Mutations in a minibinder against a Chryseobacterium BON domain-containing protein

Target, the BON domain-containing protein: MENITVKSPDSLSKTDDEIAEEILKTFKSNALIPENKIKVIVENGQVTLEGELPWDYQREITKNAIRYLPGVKEIINHIKITSEIMDDIKQKDIEHAMNMNWALYNSDIHIQVSCATVILTGTVNSWYQKEEAGHIAWKTPGIKHVDNRLLVDYEYSNNSLSS

Starting minibinder: PEFENEDFSSEELRRKALEALEDGEELGRERGFEAFAAMLIKGVVIVFLKNDESYGIVLVDLDTGVIVYSRSQKKFKSEEEFIRAIVKSFLNN

The two are predicted to dock like this:
């Protein structure tokens, strides 16, 4: 027996369409919310925010402008700050440089970039590989610090590439 | 789809509205919907969406650039019934 529950909208509560209209009105009337393209998804009273804003306080103002609107049950804030976007670009650049380097074949390197800091984790076969990975990370424009946590295991083999 | 309701007052407004329609169509497709109609009311482009199960909208504010998607929680007998309900709600706000 299947228990499928379909909830009809409550005639005395806000529908998702009404929430959407109120969000537009709220953003239009609030001078503190920046004139940036913000994408909003309203589903069953859950509001998801997407976009890019320069500063964290703008991301917070945007969330707070709508958090108490009738019918809003939850806000998921996926707005990214410009510095976070730049960190993601640097991470992809470092990943690409690692993949193109012959010295790093057969190694397992995980790369994480945050606030211009690179964290390297995983396993390599030699100190030379550990040093080479660190150099690649340091050479990436805009990186201010590299935390090289790579483990050296002279018997290690990265079988993810052997299939 | 083409706009159903107005001649545009300027070429700039027409360009912005067509861009907004394109953005709304794209967002609708990302959510699994097909756009079937559009209107411009009070500076907001309303893109009307449907799929096999339900109706939805995308609202694009031409002044702020904000895009809002929502799916209707009600069932409607026709596209016209849906459009009429949304327009009534929008004009009452």
């Amino acid at each position: 027996m299947e228990n499928i529950t379909v909830k009809s909208p409550d005639s005395l509560s806000k529908t998702d369409d009404e929430i959407a209209e109120e969000i537009l009105k709220t953003f239009k009337s609030n001078a503190l919310i920046p004139e940036n393209k913000i994408k909003v998804i309203v589903e069953n009273g859950q509001v998801t925010l997407e976009g890019e804003l320069p500063w964290d306080y703008q991301r917070e103002i945007t969330k707070n402008a709508i958090r108490y609107l009738p019918g809003v049950k939850e806000i998921i804030n996926h707005i990214k700050i410009t510095s976070e976007i730049m960190d993601d670009i640097k991470q992809k650049d470092i990943e690409h440089a690692m993949n193109m380097n012959w010295a790093l074949y057969n190694s397992d390197i995980h790369i994480q970039v945050s606030c211009a800091t690179v964290i390297l984790t995983g396993t390599v076969n030699s100190w030379y590989q550990k040093e080479e990975a660190g150099h690649i990370a340091w050479k990436t424009p805009g990186i201010k610090h590299v935390d090289n946590r790579l483990l050296v295991d002279y018997e290690y083999s990265n079988n993810s590439l052997s299939s | 789809p083409e706009f159903e309701n107005e001649d545009f007052s300027s070429e700039e407004l027409r360009r912005k509205a067509l861009e907004a329609l394109e953005d709304g169509e794209e967002l609708g497709r990302e959510r699994g919907f097909e756009a079937f109609a559009a209107m411009l009311i009070k500076g907001v482009v309303i893109v009307f969406l449907k799929n096999d199960e339900s109706y939805g909208i995308v609202l694009v504010d031409l002044d702020t650039g904000v895009i809002v998607y929502s799916r209707s929680q009600k069932k409607f007998k026709s596209e016209e019934e849906f459009i009429r309900a949304i327009v009534k709600s929008f004009l009452n706000n």

All structures and changes in binding described here are computational predictions, with no measurement to confirm them.

Step 1. Q73N is predicted to boost binding. In the loop after binder strand 4, glutamine rests against target D16 and hydrogen-bonds to its backbone. Asparagine keeps these contacts and forms a further hydrogen bond to D16, suggesting that the shorter amide fits better. The variant becomes the parent, the best design so far, on which subsequent mutations are made.

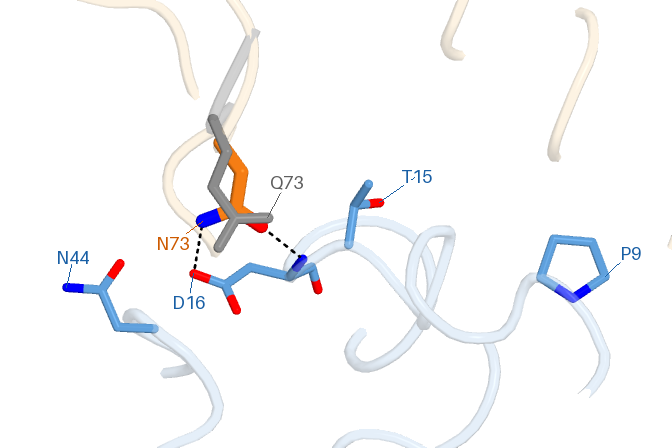
Q73N near target T15 and D16, with the old side chain in gray, the new one in orange and target residues in blue. These views use one predicted model apiece and draw its polar contacts as dashes; a bond that most other predictions lack is treated as absent in the text.

Step 2. E30R/I86R outperforms the parent in silico and is carried forward. On binder helix 1, position 30 trades a salt bridge with target K39 for one with target E50, although the arginine lies near K39's like charge. On helix 2, R86 retains isoleucine's contact with target D17 and adds salt bridges to D17 and E21. Binder I57 and L59 lose contact with target D17 and A20, respectively. Charge pairing plausibly outweighs these losses, but the mutations' contributions cannot be separated.

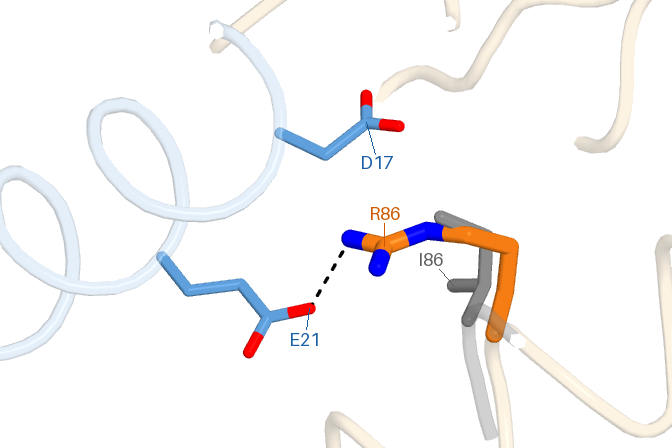
I86R beside target D17 and E21.

Step 3. With V66F, the modelled interface deteriorates. Valine on binder strand 4 nestles against target L24 and F27. Phenylalanine keeps F27 but leaves L24, reaching target K28, I33 and I38 instead, while binder D63 loses its salt bridge to K28. The ring may be too bulky to fit without disturbing its neighbours.

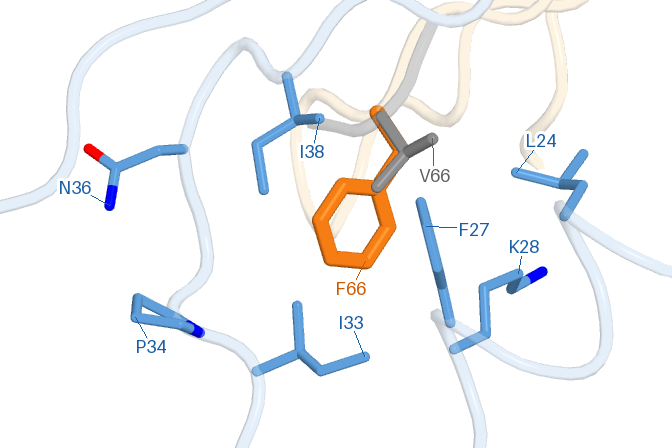
V66F among target L24, F27, K28, I33 and I38.

Step 4. L59M/S72R comes out far behind in the prediction. On binder strand 3, methionine preserves leucine's contacts with target E21 and L24 and adds A20. Binder loop residue 72, which as serine only grazes target D17, now forms a salt bridge with it. These apparent gains do not explain the decline.

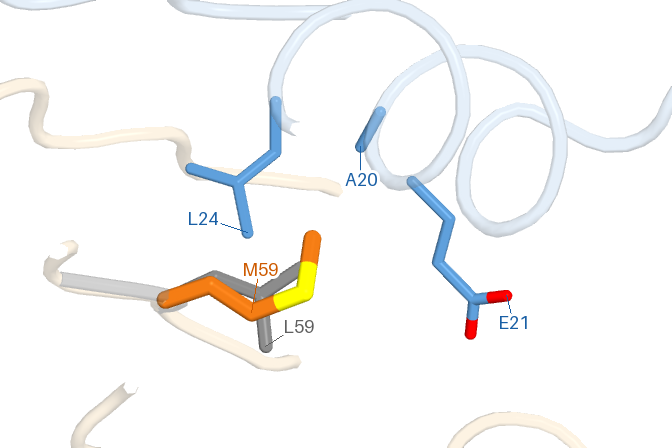
L59M facing target A20, E21 and L24.

Step 5. V44I/V66T is predicted to bind worse. Position 44 on binder strand 2 still touches target L24, and position 66 still touches L24 and F27. Threonine's hydroxyl may be poorly suited to this hydrophobic patch, or the larger isoleucine may crowd it.

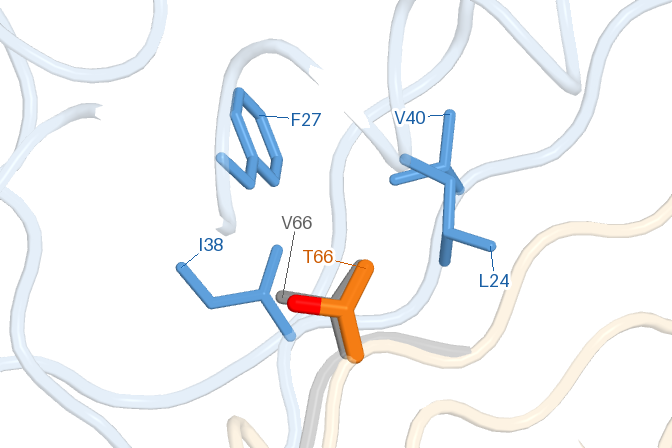
V66T beside target L24, F27, I38 and V40.

Step 6. G65E/N73Q/R86I is predicted to diminish binding sharply. Glutamate on binder strand 4 leans on target K37, which glycine hardly reaches. Q73 keeps the hydrogen bond to the backbone of target D16 and lies against T15 and D16. I86 still touches target D17 but cannot form arginine's salt bridges to D17 and E21. Losing them is a plausible cost, though the other mutations may contribute.

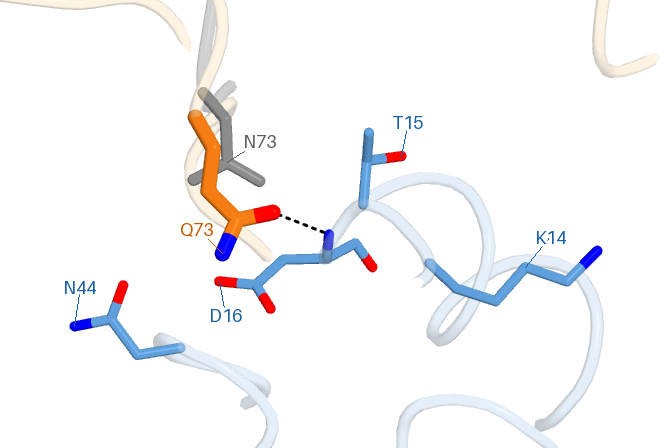
N73Q near target K14, T15 and D16.

Step 7. F90I leaves predicted binding essentially unchanged, and the parent stays. Phenylalanine on binder helix 2 lies against target E21, whereas isoleucine only brushes it. A nonpolar ring beside this acidic residue apparently adds little.

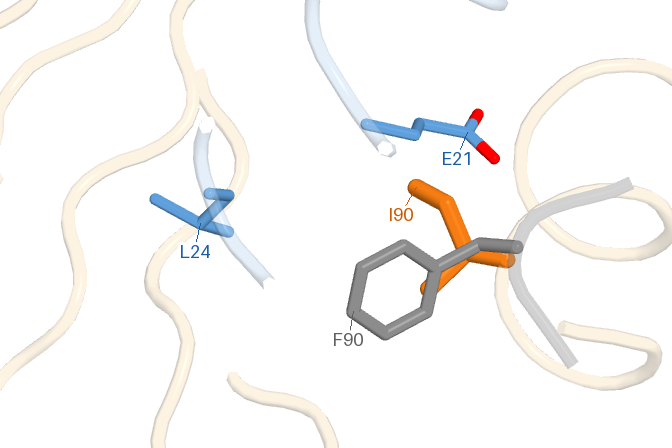
F90I beside target E21 and L24.

Step 8. R86D underperforms severely in silico. The parent's arginine bridges to target D17 and E21, whereas the variant yields no reliable bound arrangement from which to read contacts. Aspartate would put a negative charge beside these carboxylates, so repulsion in place of attraction is a likely cause.

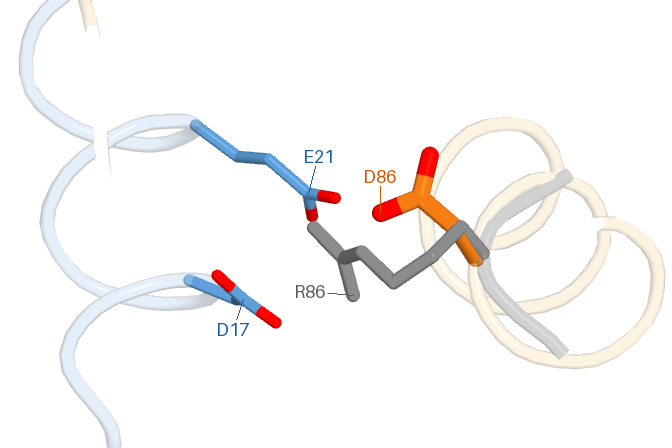
R86D with target D17 and E21.

Step 9. V66F/R71Q is predicted to bind far worse, and its position on the target is uncertain. Both mutations lie on binder strand 4, where V66 meets target L24 and F27, and R71 only skims target D16, D17 and V42. The decline exceeds that of V66F alone, implicating R71Q, at least in this combination. Arginine's charge may complement the nearby aspartates without close contact.

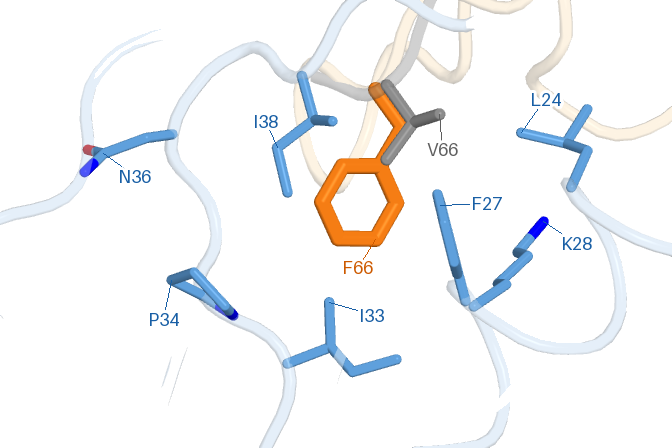
V66F with target L24, F27, K28, I33 and I38.

Step 10. R30E/G65E/R86V comes out behind in the prediction. Binder E30 returns to a salt bridge with target K39, giving up E50, and binder E65 again touches target K37. V86 makes no persistent contact where arginine paired with target D17 and E21. This fits a preference for positive charge at 86, without isolating it.

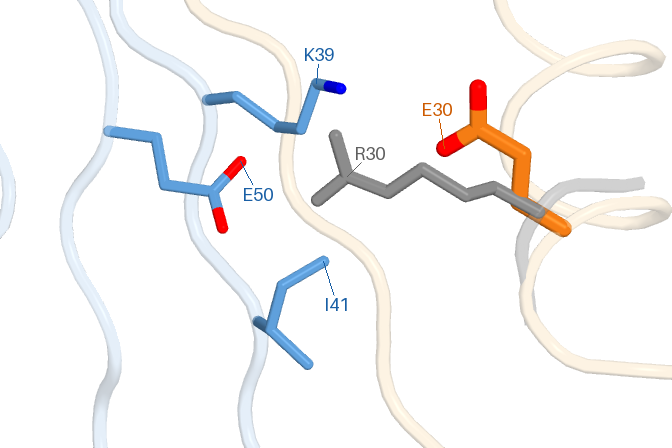
R30E near target K39, I41 and E50.

Step 11. Under D63Q/S70R, the modelled interface deteriorates greatly, and no dependable placement of the binder emerges. In the parent, loop residue D63 forms a salt bridge with target K28, while S70 on strand 4 sits against target D16 and hydrogen-bonds to D17. Glutamine removes the charge needed for that bridge, and arginine may be too large for serine's space.

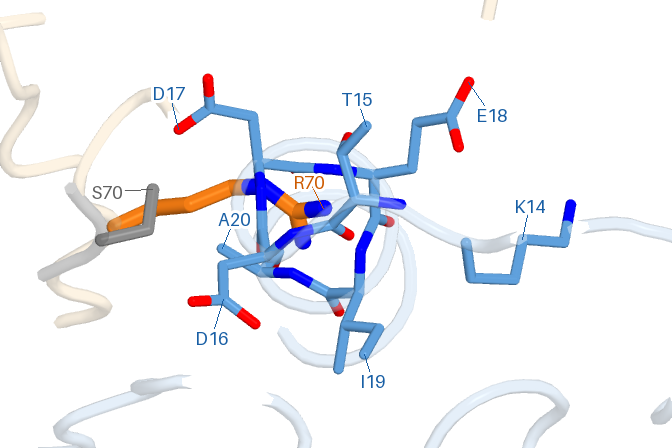
S70R, with the variant overlaid on the parent's pose, near target D16, D17 and A20.

Step 12. D63R/V68A/F90M is predicted to diminish binding substantially. Binder R63 touches target K28 and hydrogen-bonds to its backbone, but replaces a salt bridge with a like charge. On strand 4, A68 keeps valine's contact with target V40 but no longer reaches A20. M90 retains contact with target E21, while binder I67 loses target K39. Charge reversal and thinner hydrophobic packing could both contribute.

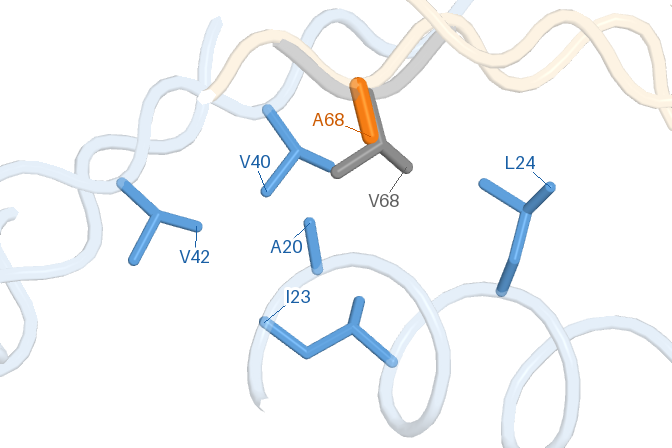
V68A among target A20, I23, L24, V40 and V42.

Step 13. S72K falls far behind the parent in the prediction. Lysine in this binder loop forms a salt bridge with target D17, which serine scarcely touches, and binder N93 gains contact with target K25. The contacts do not account for the result. Together with step 4, it suggests that long basic side chains suit position 72 poorly, even when they find an acidic partner.

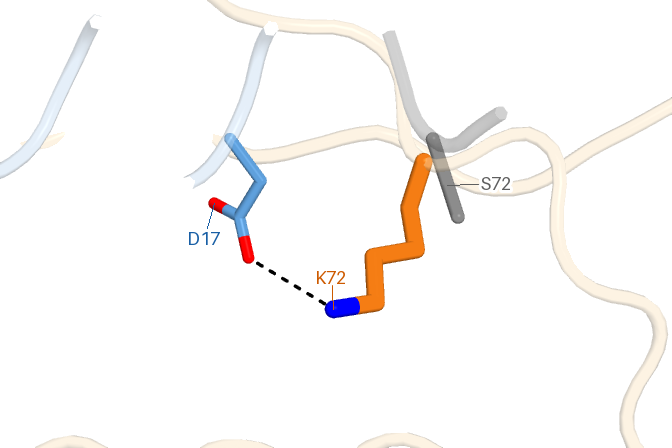
S72K beside target D17.

Step 14. R31M/F76Y/F90H is predicted to bind better and becomes the parent. On binder helix 1, methionine keeps arginine's contact with target I41 but gives up the salt bridge to target E43. Binder loop residue 76 has no lasting target contact as either aromatic. H90 stays against target E21 and adds a hydrogen bond, while binder V66 loses contact with target L24. A nonpolar partner for I41 and a polar one for E21 are both reasonable explanations, but no mutation is tested alone.

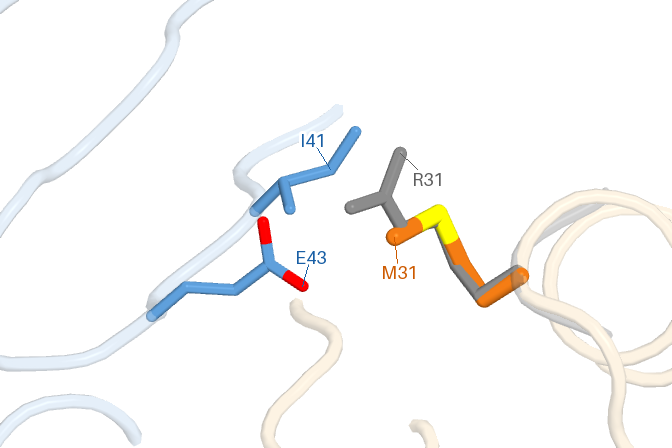
R31M beside target I41 and E43.

Step 15. M31I/D63M underperforms in silico. Binder I31, shorter and branched, loses methionine's steady contact with target I41. M63 touches target K28 but cannot form aspartate's salt bridge. Binder T64 and N73 also lose hydrogen bonds to the backbones of target N36 and D16, respectively. These losses probably outweigh the added packing of binder R86 and N93 against target E21.

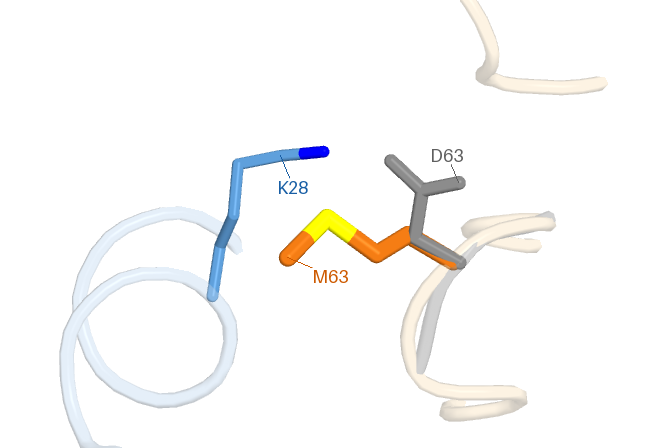
D63M beside target K28.

The best design is that of step 14, which differs from the start by E30R/R31M/Q73N/F76Y/I86R/F90H. It is predicted to bind far better than the starting minibinder, and its interface is modelled with confidence.

Final minibinder: PEFENEDFSSEELRRKALEALEDGEELGRRMGFEAFAAMLIKGVVIVFLKNDESYGIVLVDLDTGVIVYSRSNKKYKSEEEFIRARVKSHLNN

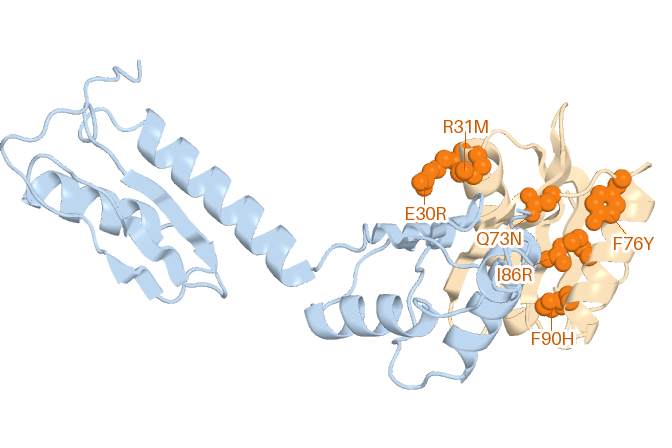
The final complex, with the target in pale blue, the binder in pale orange and side chains that differ from the start as orange spheres.

The predictions favor a binder that pairs a strand with the target's backbone, as binder I67 and Y69 do along target I38, V40 and V42. Medium-sized aliphatic side chains at binder 44, 59, 66 and 68 cover target A20, L24, F27 and V40. Valine is preferred to phenylalanine at 66, and variants containing T66 or A68 also fare worse, although other mutations accompany them.

Around this core, the predictions favor well-placed charges and hydrogen bonds. The clearest case is arginine at binder 86, facing target D17 and E21, where aspartate should be avoided. Target D16 prefers asparagine to glutamine at binder 73. Binder D61 and D63 pair with target K28, and every variant replacing D63 falls behind, though always with other mutations. Binder E19 and D23 pair with target K37. Binder R30 facing target E50, M31 against I41 and H90 at E21 are supported only as parts of combinations.

Extra positive charge near the target's acidic patch is not favored everywhere. The predictions support keeping small serines at binder 70 and 72, with the firmer evidence at 72, where a new salt bridge accompanies a large loss in predicted binding.